# Refining a Two-Helix Binder against Bacteriohemerythrin

The target is bacteriohemerythrin, a bacterial protein.

Target sequence: MLKHNLYIIWKSDNELGIPVVDEQHRAIISVINTLHYFTIHNMGKEVLESILITLKEYTKYHFMLEENVMEMEGYPDFDHHQKLHNQLAIKMKQISSKIKIEHDPGELLKFLRDWWLNHICVEDRKYAEFINNKTGGV

Starting binder: MSKKQKKFKKRLLAILRSNRRKFQRKLDRAKAKNKSGRPSKRERELRFLLADYKRQIDAVEAQ

Backbone model:
């Protein structure tokens, strides 16, 4: 039932081949889909704010793992990748302080979908390919 | 599993275990500051993340 109403449909070709990272990516997508569901069903501002805080905290948790892995494996473009993470963290803080996006939840959802899909499919794939070439696959 | 894959698995487990310890310390500090007698929202979030680390460590060990 809920699957064919999902805002973001996760596909196997979105997976990077690092299972712990792939699981965390699926969790992030699930939180965004939950935010979308509660937005279109008008479940109340307090609930939406709680989901956004959850997304912000899980994002910090997830970026810590990715950056530890990139650093440990010697990923050459780590500094650029970390800059992208920092830029999203700043944006999430602005969203959590609530002002300009609160009045257009569709714009917020589109931003989150576009950012996360691009980041996973383009930027995360670069470090995952580096690791896979180094290890022969994980 | 190749030698390089085994090395990556071992290093990944070290990362996960180290981060789990960091989050356990965060939970311990949150508990020490909370005087309400009920878990705070921060404590509940940290418990969720710690359970997630345990599940991930178990999954990697089983590979």
């Amino acid at each position: 039932m809920l699957k064919h109403n999902l805002y973001i449909i996760w596909k196997s070709d979105n997976e990077l081949g690092i299972p712990v990272v792939d699981e965390q990516h699926r969790a992030i997508i699930s939180v965004i889909n939950t935010l979308h569901y509660f937005t279109i069903h008008n479940m109340g501002k307090e609930v939406l704010e709680s989901i956004l805080i959850t997304l912000k905290e899980y994002t910090k948790y997830h970026f810590m793992l990715e950056e530890n892995v990139m650093e440990m494996e010697g990923y050459p473009d780590f500094d650029h990748h970390q800059k992208l993470h920092n830029q999203l963290a700043i944006k999430m803080k602005q969203i959590s302080s609530k002002i300009k996006i609160e009045h257009d939840p569709g714009e917020l959802l589109k931003f989150l979908r576009d950012w996360w899909l691009n980041h996973i499919c383009v930027e995360d794939r670069k470090y995952a390919e580096f690791i896979n070439n180094k290890t022969g696959g994980v | 599993m190749s030698k390089k894959q085994k090395k990556f698995k071992k290093r990944l487990l070290a990362i996960l275990r180290s981060n789990r310890r960091k989050f356990q310390r965060k939970l311990d500090r949150a508990k020490a500051k909370n005087k309400s007698g009920r878990p705070s929202k921060r404590e509940r979030e940290l418990r969720f993340l710690l359970a997630d680390y345990k599940r991930q460590i178990d999954a990697v060990e089983a590979q």

Every structure and every binding outcome below is computed from modelled complexes of target and binder; none is measured.

## Helix 1 near Met72 and Glu73

Trial 1 makes three swaps in helix 1 of the starting design, the first incumbent: lysine 4 to asparagine, arginine 11 to isoleucine, and leucine 12 to valine. Lys4 packs against the target's Thr135 and Leu12 against its Val20. Arg11 does more: it packs on Met72, hydrogen-bonds to that residue's backbone, and forms a salt bridge with Glu73, though the target's Lys134, of like charge, lies close by. Together, the swaps appear to impair predicted binding severely, and the incumbent stays. The model gives no reliable placement for the new side chains. One plausible factor is that isoleucine cannot pair with the charge on Glu73, but the three swaps are not separated.

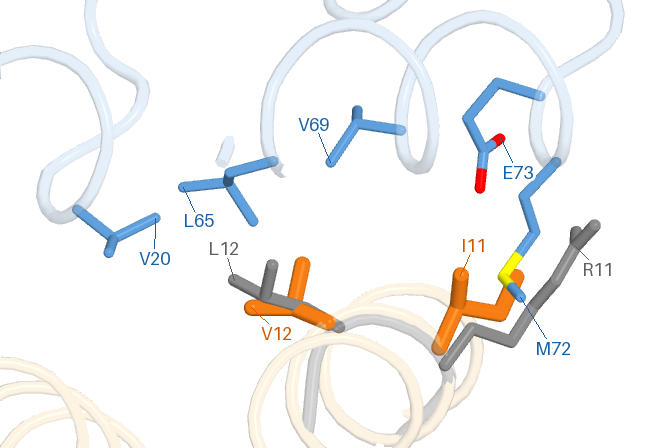
Binder swaps arginine 11 to isoleucine and leucine 12 to valine, laid onto the earlier pose near target Val20, Met72 and Glu73, with old side chains gray, new ones orange and target residues blue. Dashes in these pictures mark polar contacts in a single prediction; the description keeps to bonds found in a majority of the models.

## Helix 2 beside Tyr58 and Tyr61

Trial 2 returns to the starting design and changes phenylalanine 48 to tyrosine and leucine 49 to valine. Phe48 packs on the target's Tyr58; Leu49 packs on Tyr58 and Tyr61. It is this pair whose consequences for binding are reported here: predicted binding holds, about level with the incumbent, which is kept. The binder now sits differently, with Tyr48 against the target's Leu2, Tyr37 and Phe38, and Val49 against Phe38. The contacts do not explain why so different a pose scores alike.

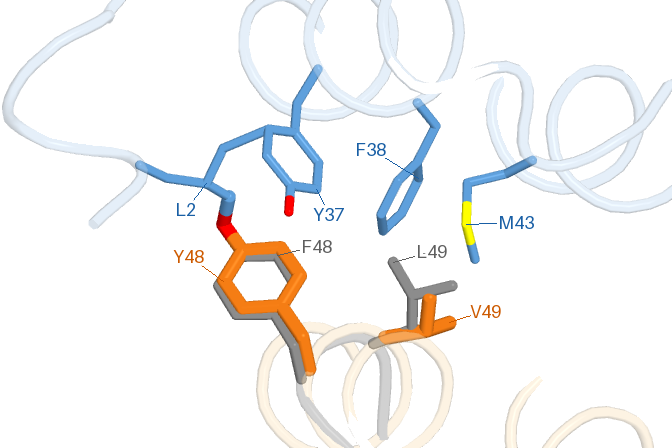
Binder swaps leucine 49 to valine and phenylalanine 48 to tyrosine, with the old binder laid onto the new pose, near target Leu2, Tyr37, Phe38 and Met43.

Trial 3 tests one swap, arginine 47 to methionine, at a helix 2 position with no steady target contact. Assessed with Met47, the binder is predicted to underperform the incumbent, which remains in place. Met47 finds no steady contact either. Elsewhere, the binder's Arg42 loses its salt bridge with the target's Glu57, but whether that accounts for the result is unclear.

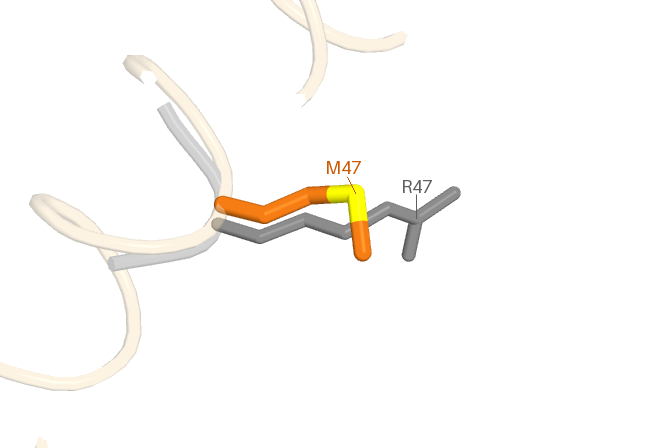
Binder swap arginine 47 to methionine, with no target residue close enough to be drawn.

Trial 4 pairs glutamate 45 to tyrosine with tyrosine 53 to valine. In the incumbent, Glu45 only grazes the target's Ile53 and Glu57, while Tyr53 packs on Tyr61. The two swaps appear to improve predicted binding, and this design becomes the incumbent. Tyr45 packs on Glu57 and hydrogen-bonds to the backbone of Glu57 and Tyr58; Val53 still packs on Tyr61. The gain comes despite losing Arg42's salt bridge with Glu57 and Asp52's hydrogen bond to Tyr61. A likely contributor is the removal of Glu45's negative charge from beside the target's Glu57, though the pair is tested only together.

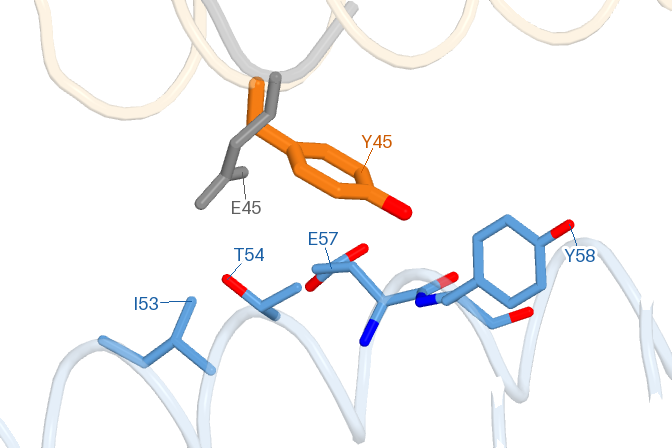
Binder swap glutamate 45 to tyrosine near target Ile53, Thr54, Glu57 and Tyr58.

Trial 5 combines arginine 11 to lysine with leucine 49 to tryptophan. Arg11 still holds Met72 and Glu73 as before, and Leu49 packs on the target's Tyr58 and Tyr61. It is this combination whose consequences for binding are reported here: predicted binding worsens, and the incumbent stands. Lys11 keeps the packing and the salt bridge but not the hydrogen bond to Met72's backbone. Trp49 packs on Glu57 instead of the two tyrosines, and Tyr45 loses both of its backbone hydrogen bonds. The bulk of tryptophan may disturb its surroundings, but the contribution of each swap is unknown.

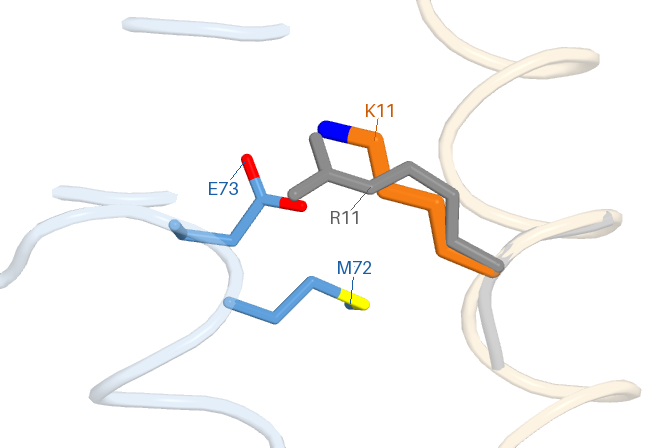
Binder swap arginine 11 to lysine near target Met72 and Glu73.

## The buried side of helix 1

Trial 6 changes arginine 11 to isoleucine, leucine 16 to tryptophan, and valine 53 to leucine. Arg11 has its usual bonds to Met72 and Glu73, Leu16 lies at the edge of contact with the target's Tyr61 and Leu65, and Val53 packs on Tyr61. Assessed with all three swaps, the binder is predicted to fall far short of the incumbent, which is retained. No new contact is modelled dependably. Loss of the charge at position 11 is again a possible factor, not an isolated one.

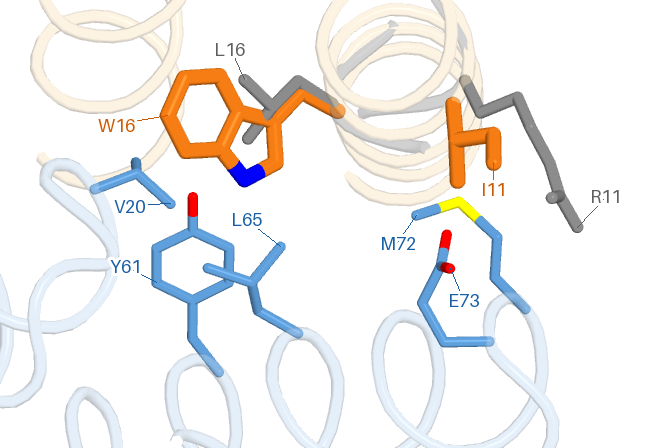
Binder swaps arginine 11 to isoleucine and leucine 16 to tryptophan, laid onto the earlier pose near target Tyr61, Leu65, Met72 and Glu73.

Trial 7 is a single swap, leucine 12 to isoleucine, where the old side chain packs on the target's Val20. It appears to have almost no effect on predicted binding, so the incumbent is unchanged. Ile12 keeps Val20 and adds Met72, while Phe8 loses packing on Ile131 and Thr135. Since the two side chains are similar in size and equally greasy, a near-tie is unsurprising.

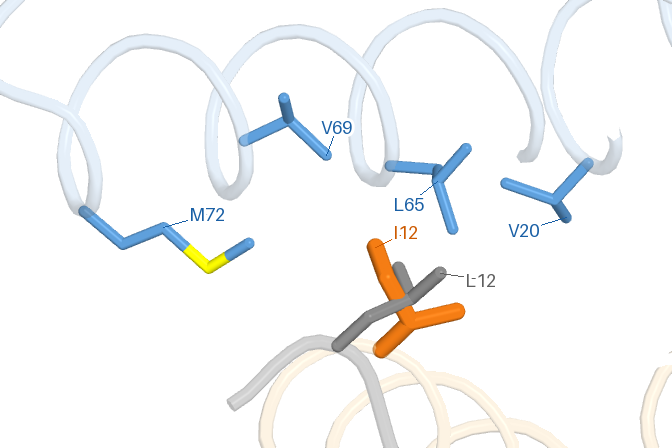
Binder swap leucine 12 to isoleucine near target Val20, Leu65, Val69 and Met72.

## The two ends, Gln5 and Gln56

Trial 8 changes glutamine 5 to glutamate and glutamine 56 to alanine. Gln5 packs on the target's Gly137 and hydrogen-bonds to its backbone; Gln56 packs on Val20 and hydrogen-bonds to Gln24 and Tyr61. It is this double swap whose consequences for binding are reported here: predicted binding worsens greatly, and the incumbent holds its place. Glu5 and Ala56 make only glancing contact. Alanine has no polar group to replace Gln56's hydrogen bonds, which may be part of the cost.

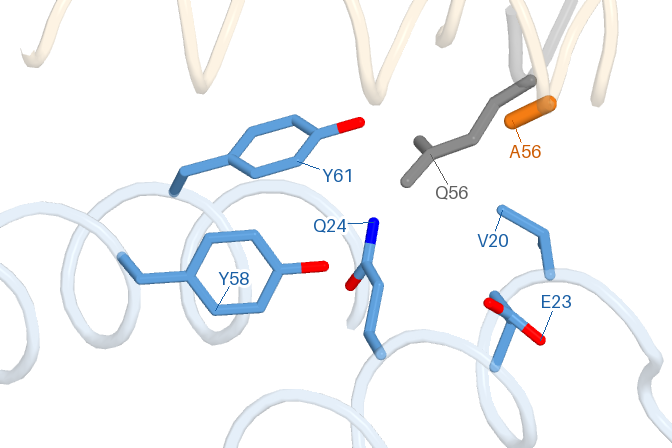
Binder swap glutamine 56 to alanine near target Val20, Gln24, Tyr58 and Tyr61.

## Around Met64 and Glu73

Trial 9 changes asparagine 19 to glutamine, tyrosine 45 to glutamate, and valine 53 to phenylalanine. Asn19 packs on the target's Met64 and hydrogen-bonds to Asn68; Tyr45 bonds to the backbone of Glu57 and Tyr58; Val53 packs on Tyr61. Assessed with these swaps, the binder is predicted to do far worse than the incumbent, which carries on. Gln19 packs on Met64 and Leu65 but loses Asn68, Glu45 makes only slight contact, and Phe53 has no steady partner. Phenylalanine may be too bulky for position 53, though three changes are mixed here.

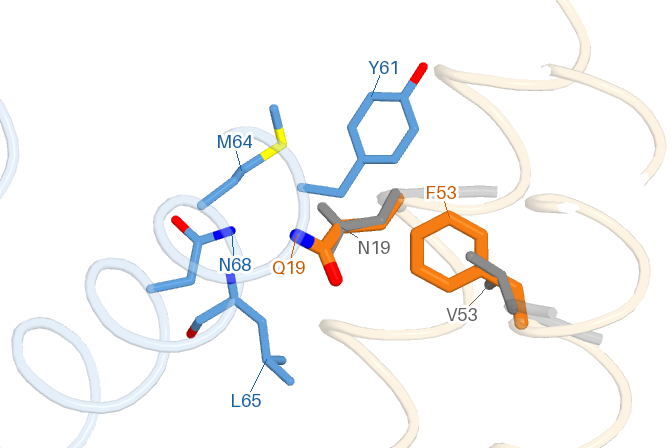
Binder swaps asparagine 19 to glutamine and valine 53 to phenylalanine near target Tyr61, Met64, Leu65 and Asn68.

Trial 10 changes glutamine 5 to asparagine, asparagine 19 to leucine, and lysine 22 to serine. Gln5 holds Gly137, Asn19 holds Met64 and Asn68, and Lys22 packs on Met64. Together the swaps appear to impair predicted binding, and the incumbent is kept. Asn5 retains the backbone hydrogen bond but not the packing, Leu19 packs on Tyr61 and Met64, and Ser22 touches nothing steadily. Serine's short side chain probably cannot replace lysine's reach, but blame cannot be assigned to one swap.

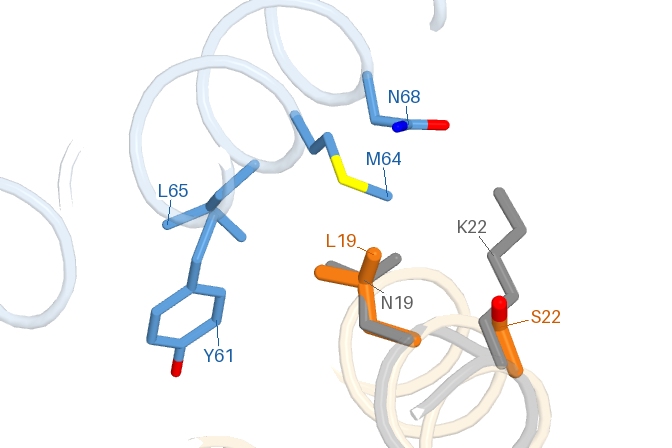
Binder swaps asparagine 19 to leucine and lysine 22 to serine near target Tyr61, Met64, Leu65 and Asn68.

Trial 11 isolates position 11, changing arginine to phenylalanine, with the old contacts to Met72 and Glu73 at stake. It is this lone swap whose consequences for binding are reported here: predicted binding worsens greatly, and the incumbent stays. Phe11 packs on the target's Asn68, Val69 and Met72, but an uncharged ring cannot form the salt bridge with Glu73, which probably matters more than the added packing.

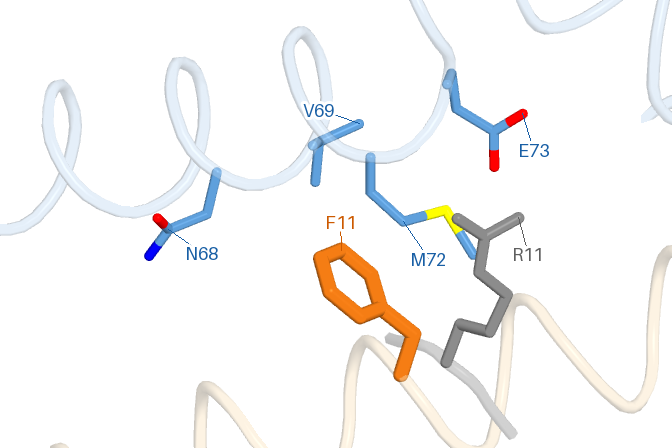
Binder swap arginine 11 to phenylalanine near target Asn68, Val69, Met72 and Glu73.

Trial 12 changes asparagine 19 to phenylalanine, tyrosine 45 to lysine, and valine 53 to isoleucine. The old residues hold Met64 and Asn68, the backbone of Glu57 and Tyr58, and Tyr61, respectively. Assessed with all three, the binder is predicted to outperform the incumbent and takes its place. Phe19 packs on Tyr61, Met64 and Leu65, Lys45 on Ile53, and Ile53 of the binder on Tyr61. Phenylalanine's larger greasy surface may suit the patch at position 19, but the gain belongs to the trio.

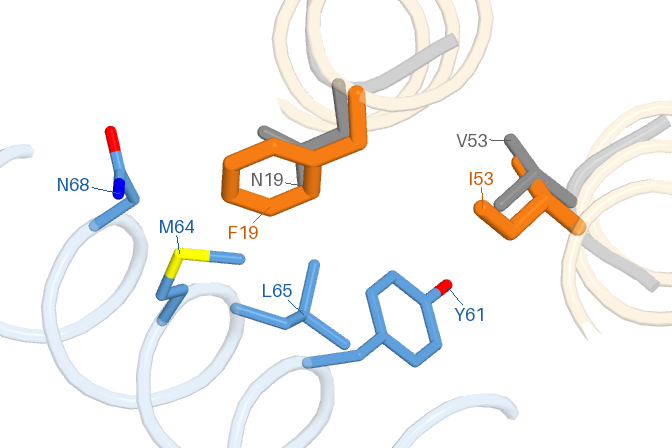
Binder swaps asparagine 19 to phenylalanine and valine 53 to isoleucine near target Tyr61, Met64, Leu65 and Asn68.

## From Val20 to Thr135

Trial 13 changes glutamine 56 to aspartate. Gln56 now packs on the target's Val20 and Gln24 and hydrogen-bonds to Gln24, Tyr58 and Tyr61. This swap appears to improve predicted binding, and the design becomes the incumbent. Asp56 keeps Val20 and the hydrogen bonds to Gln24 and Tyr61. Nearby, Val60 gains packing on Val20 and Gln63 on Pro19. The shorter side chain, still polar, may let these neighbours settle closer.

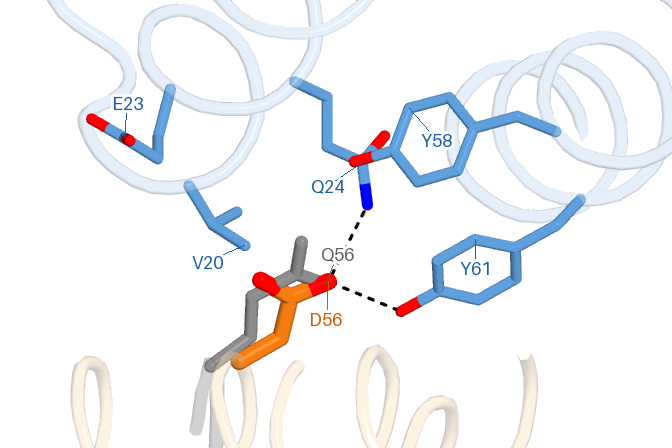
Binder swap glutamine 56 to aspartate near target Val20, Gln24, Tyr58 and Tyr61.

Trial 14 changes isoleucine 15 to leucine, where the old residue packs on the target's Asn68, Val69 and Met72. It is this swap whose consequences for binding are reported here: predicted binding holds at about the same level, and the incumbent is retained. Leu15 packs on Leu65 and Asn68 instead. One greasy side chain replaces another of like size, which may be why little changes.

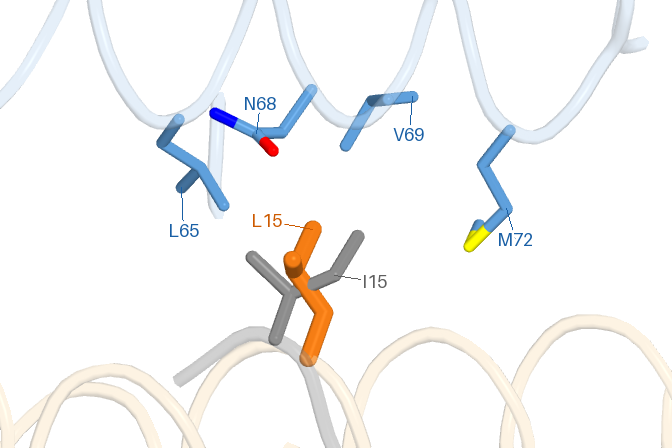
Binder swap isoleucine 15 to leucine near target Leu65, Asn68, Val69 and Met72.

Trial 15 changes lysine 4, which packs on the target's Thr135, to tyrosine. Assessed with Tyr4, the binder is predicted to fall far behind the incumbent, which stays. Tyr4 keeps Thr135 and gains a hydrogen bond to Glu73, but Arg11 loses its salt bridge with that same glutamate. The new bond probably does not repay the lost charge pairing.

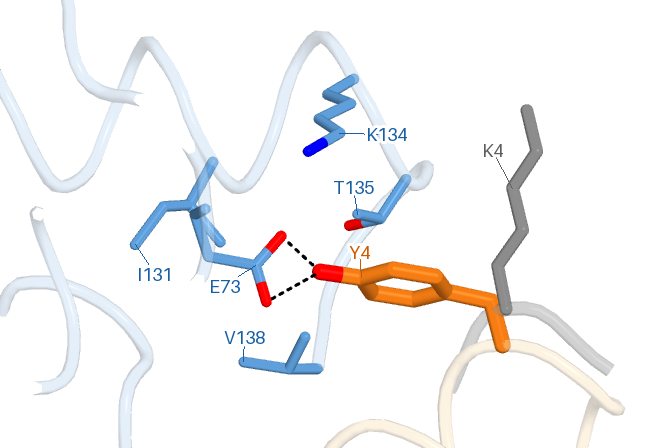
Binder swap lysine 4 to tyrosine near target Glu73, Ile131, Lys134 and Thr135.

Trial 16 changes lysine 4 to leucine, leucine 16 to valine, and glutamine 63 to methionine. These residues pack on the target's Thr135, Leu65 and Pro19, respectively. The three swaps appear to impair predicted binding severely, and the incumbent is unchanged. The new side chains have no dependable modelled placement, so the contacts cannot explain the drop.

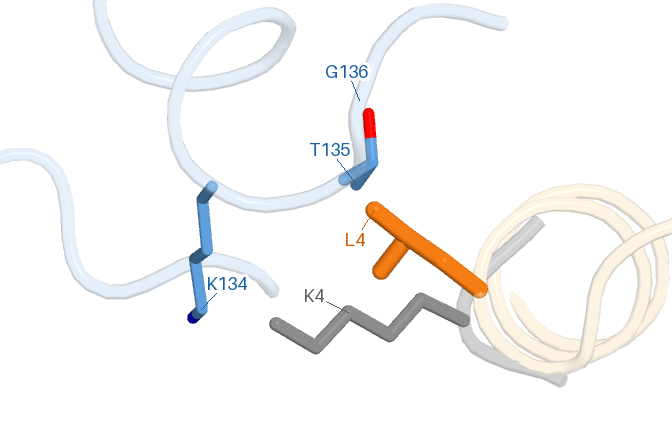
Binder swap lysine 4 to leucine, laid onto the earlier pose near target Lys134, Thr135 and Gly136.

## The finished complex

The best design overall is the one from trial 13, predicted to bind far better than the starting binder. It differs at positions 19, 45, 53 and 56.

Final binder: MSKKQKKFKKRLLAILRSFRRKFQRKLDRAKAKNKSGRPSKRERKLRFLLADIKRDIDAVEAQ

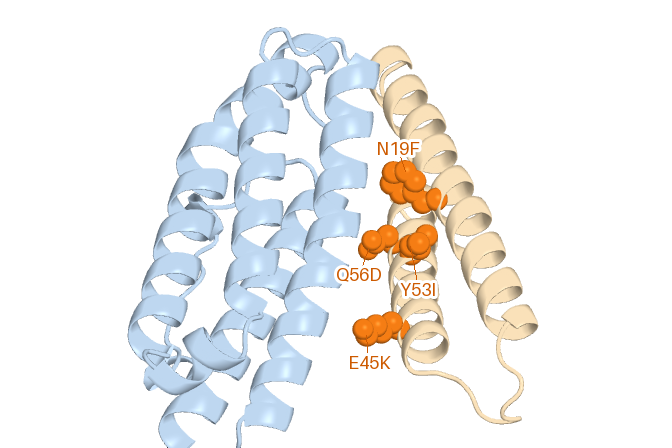
The whole final complex, with the target pale blue, the binder pale orange, and the side chains that differ from the start shown as orange spheres.

## What this target wants from a binder

The predictions favor arginine at position 11, where it can pair with the target's Glu73 and reach Met72's backbone. Phenylalanine alone is costly there, and lysine and isoleucine appear only in losing combinations. Lysine 4 is also best kept: tyrosine fails alone, and asparagine and leucine fail in company. Glutamine 5, facing Gly137, looks worth keeping, though its swaps are never tested singly.

Along the greasy strip of helix 1, leucine and isoleucine are interchangeable at positions 12 and 15. Phenylalanine at 19, over Tyr61, Met64 and Leu65, arrives in a winning trio, so its own share is unproven.

On helix 2, position 56 wants a polar side chain that can hydrogen-bond to Gln24 and Tyr61, with aspartate favored over glutamine. Position 53, against Tyr61, does well with valine or isoleucine, while leucine and phenylalanine occur only in losing sets. At 45, near Glu57, tyrosine and then lysine accompany gains, and glutamate is best avoided, with the same caution about combined swaps. Arginine 47 deserves to stay even without a steady contact, a reminder that the visible interface does not explain everything.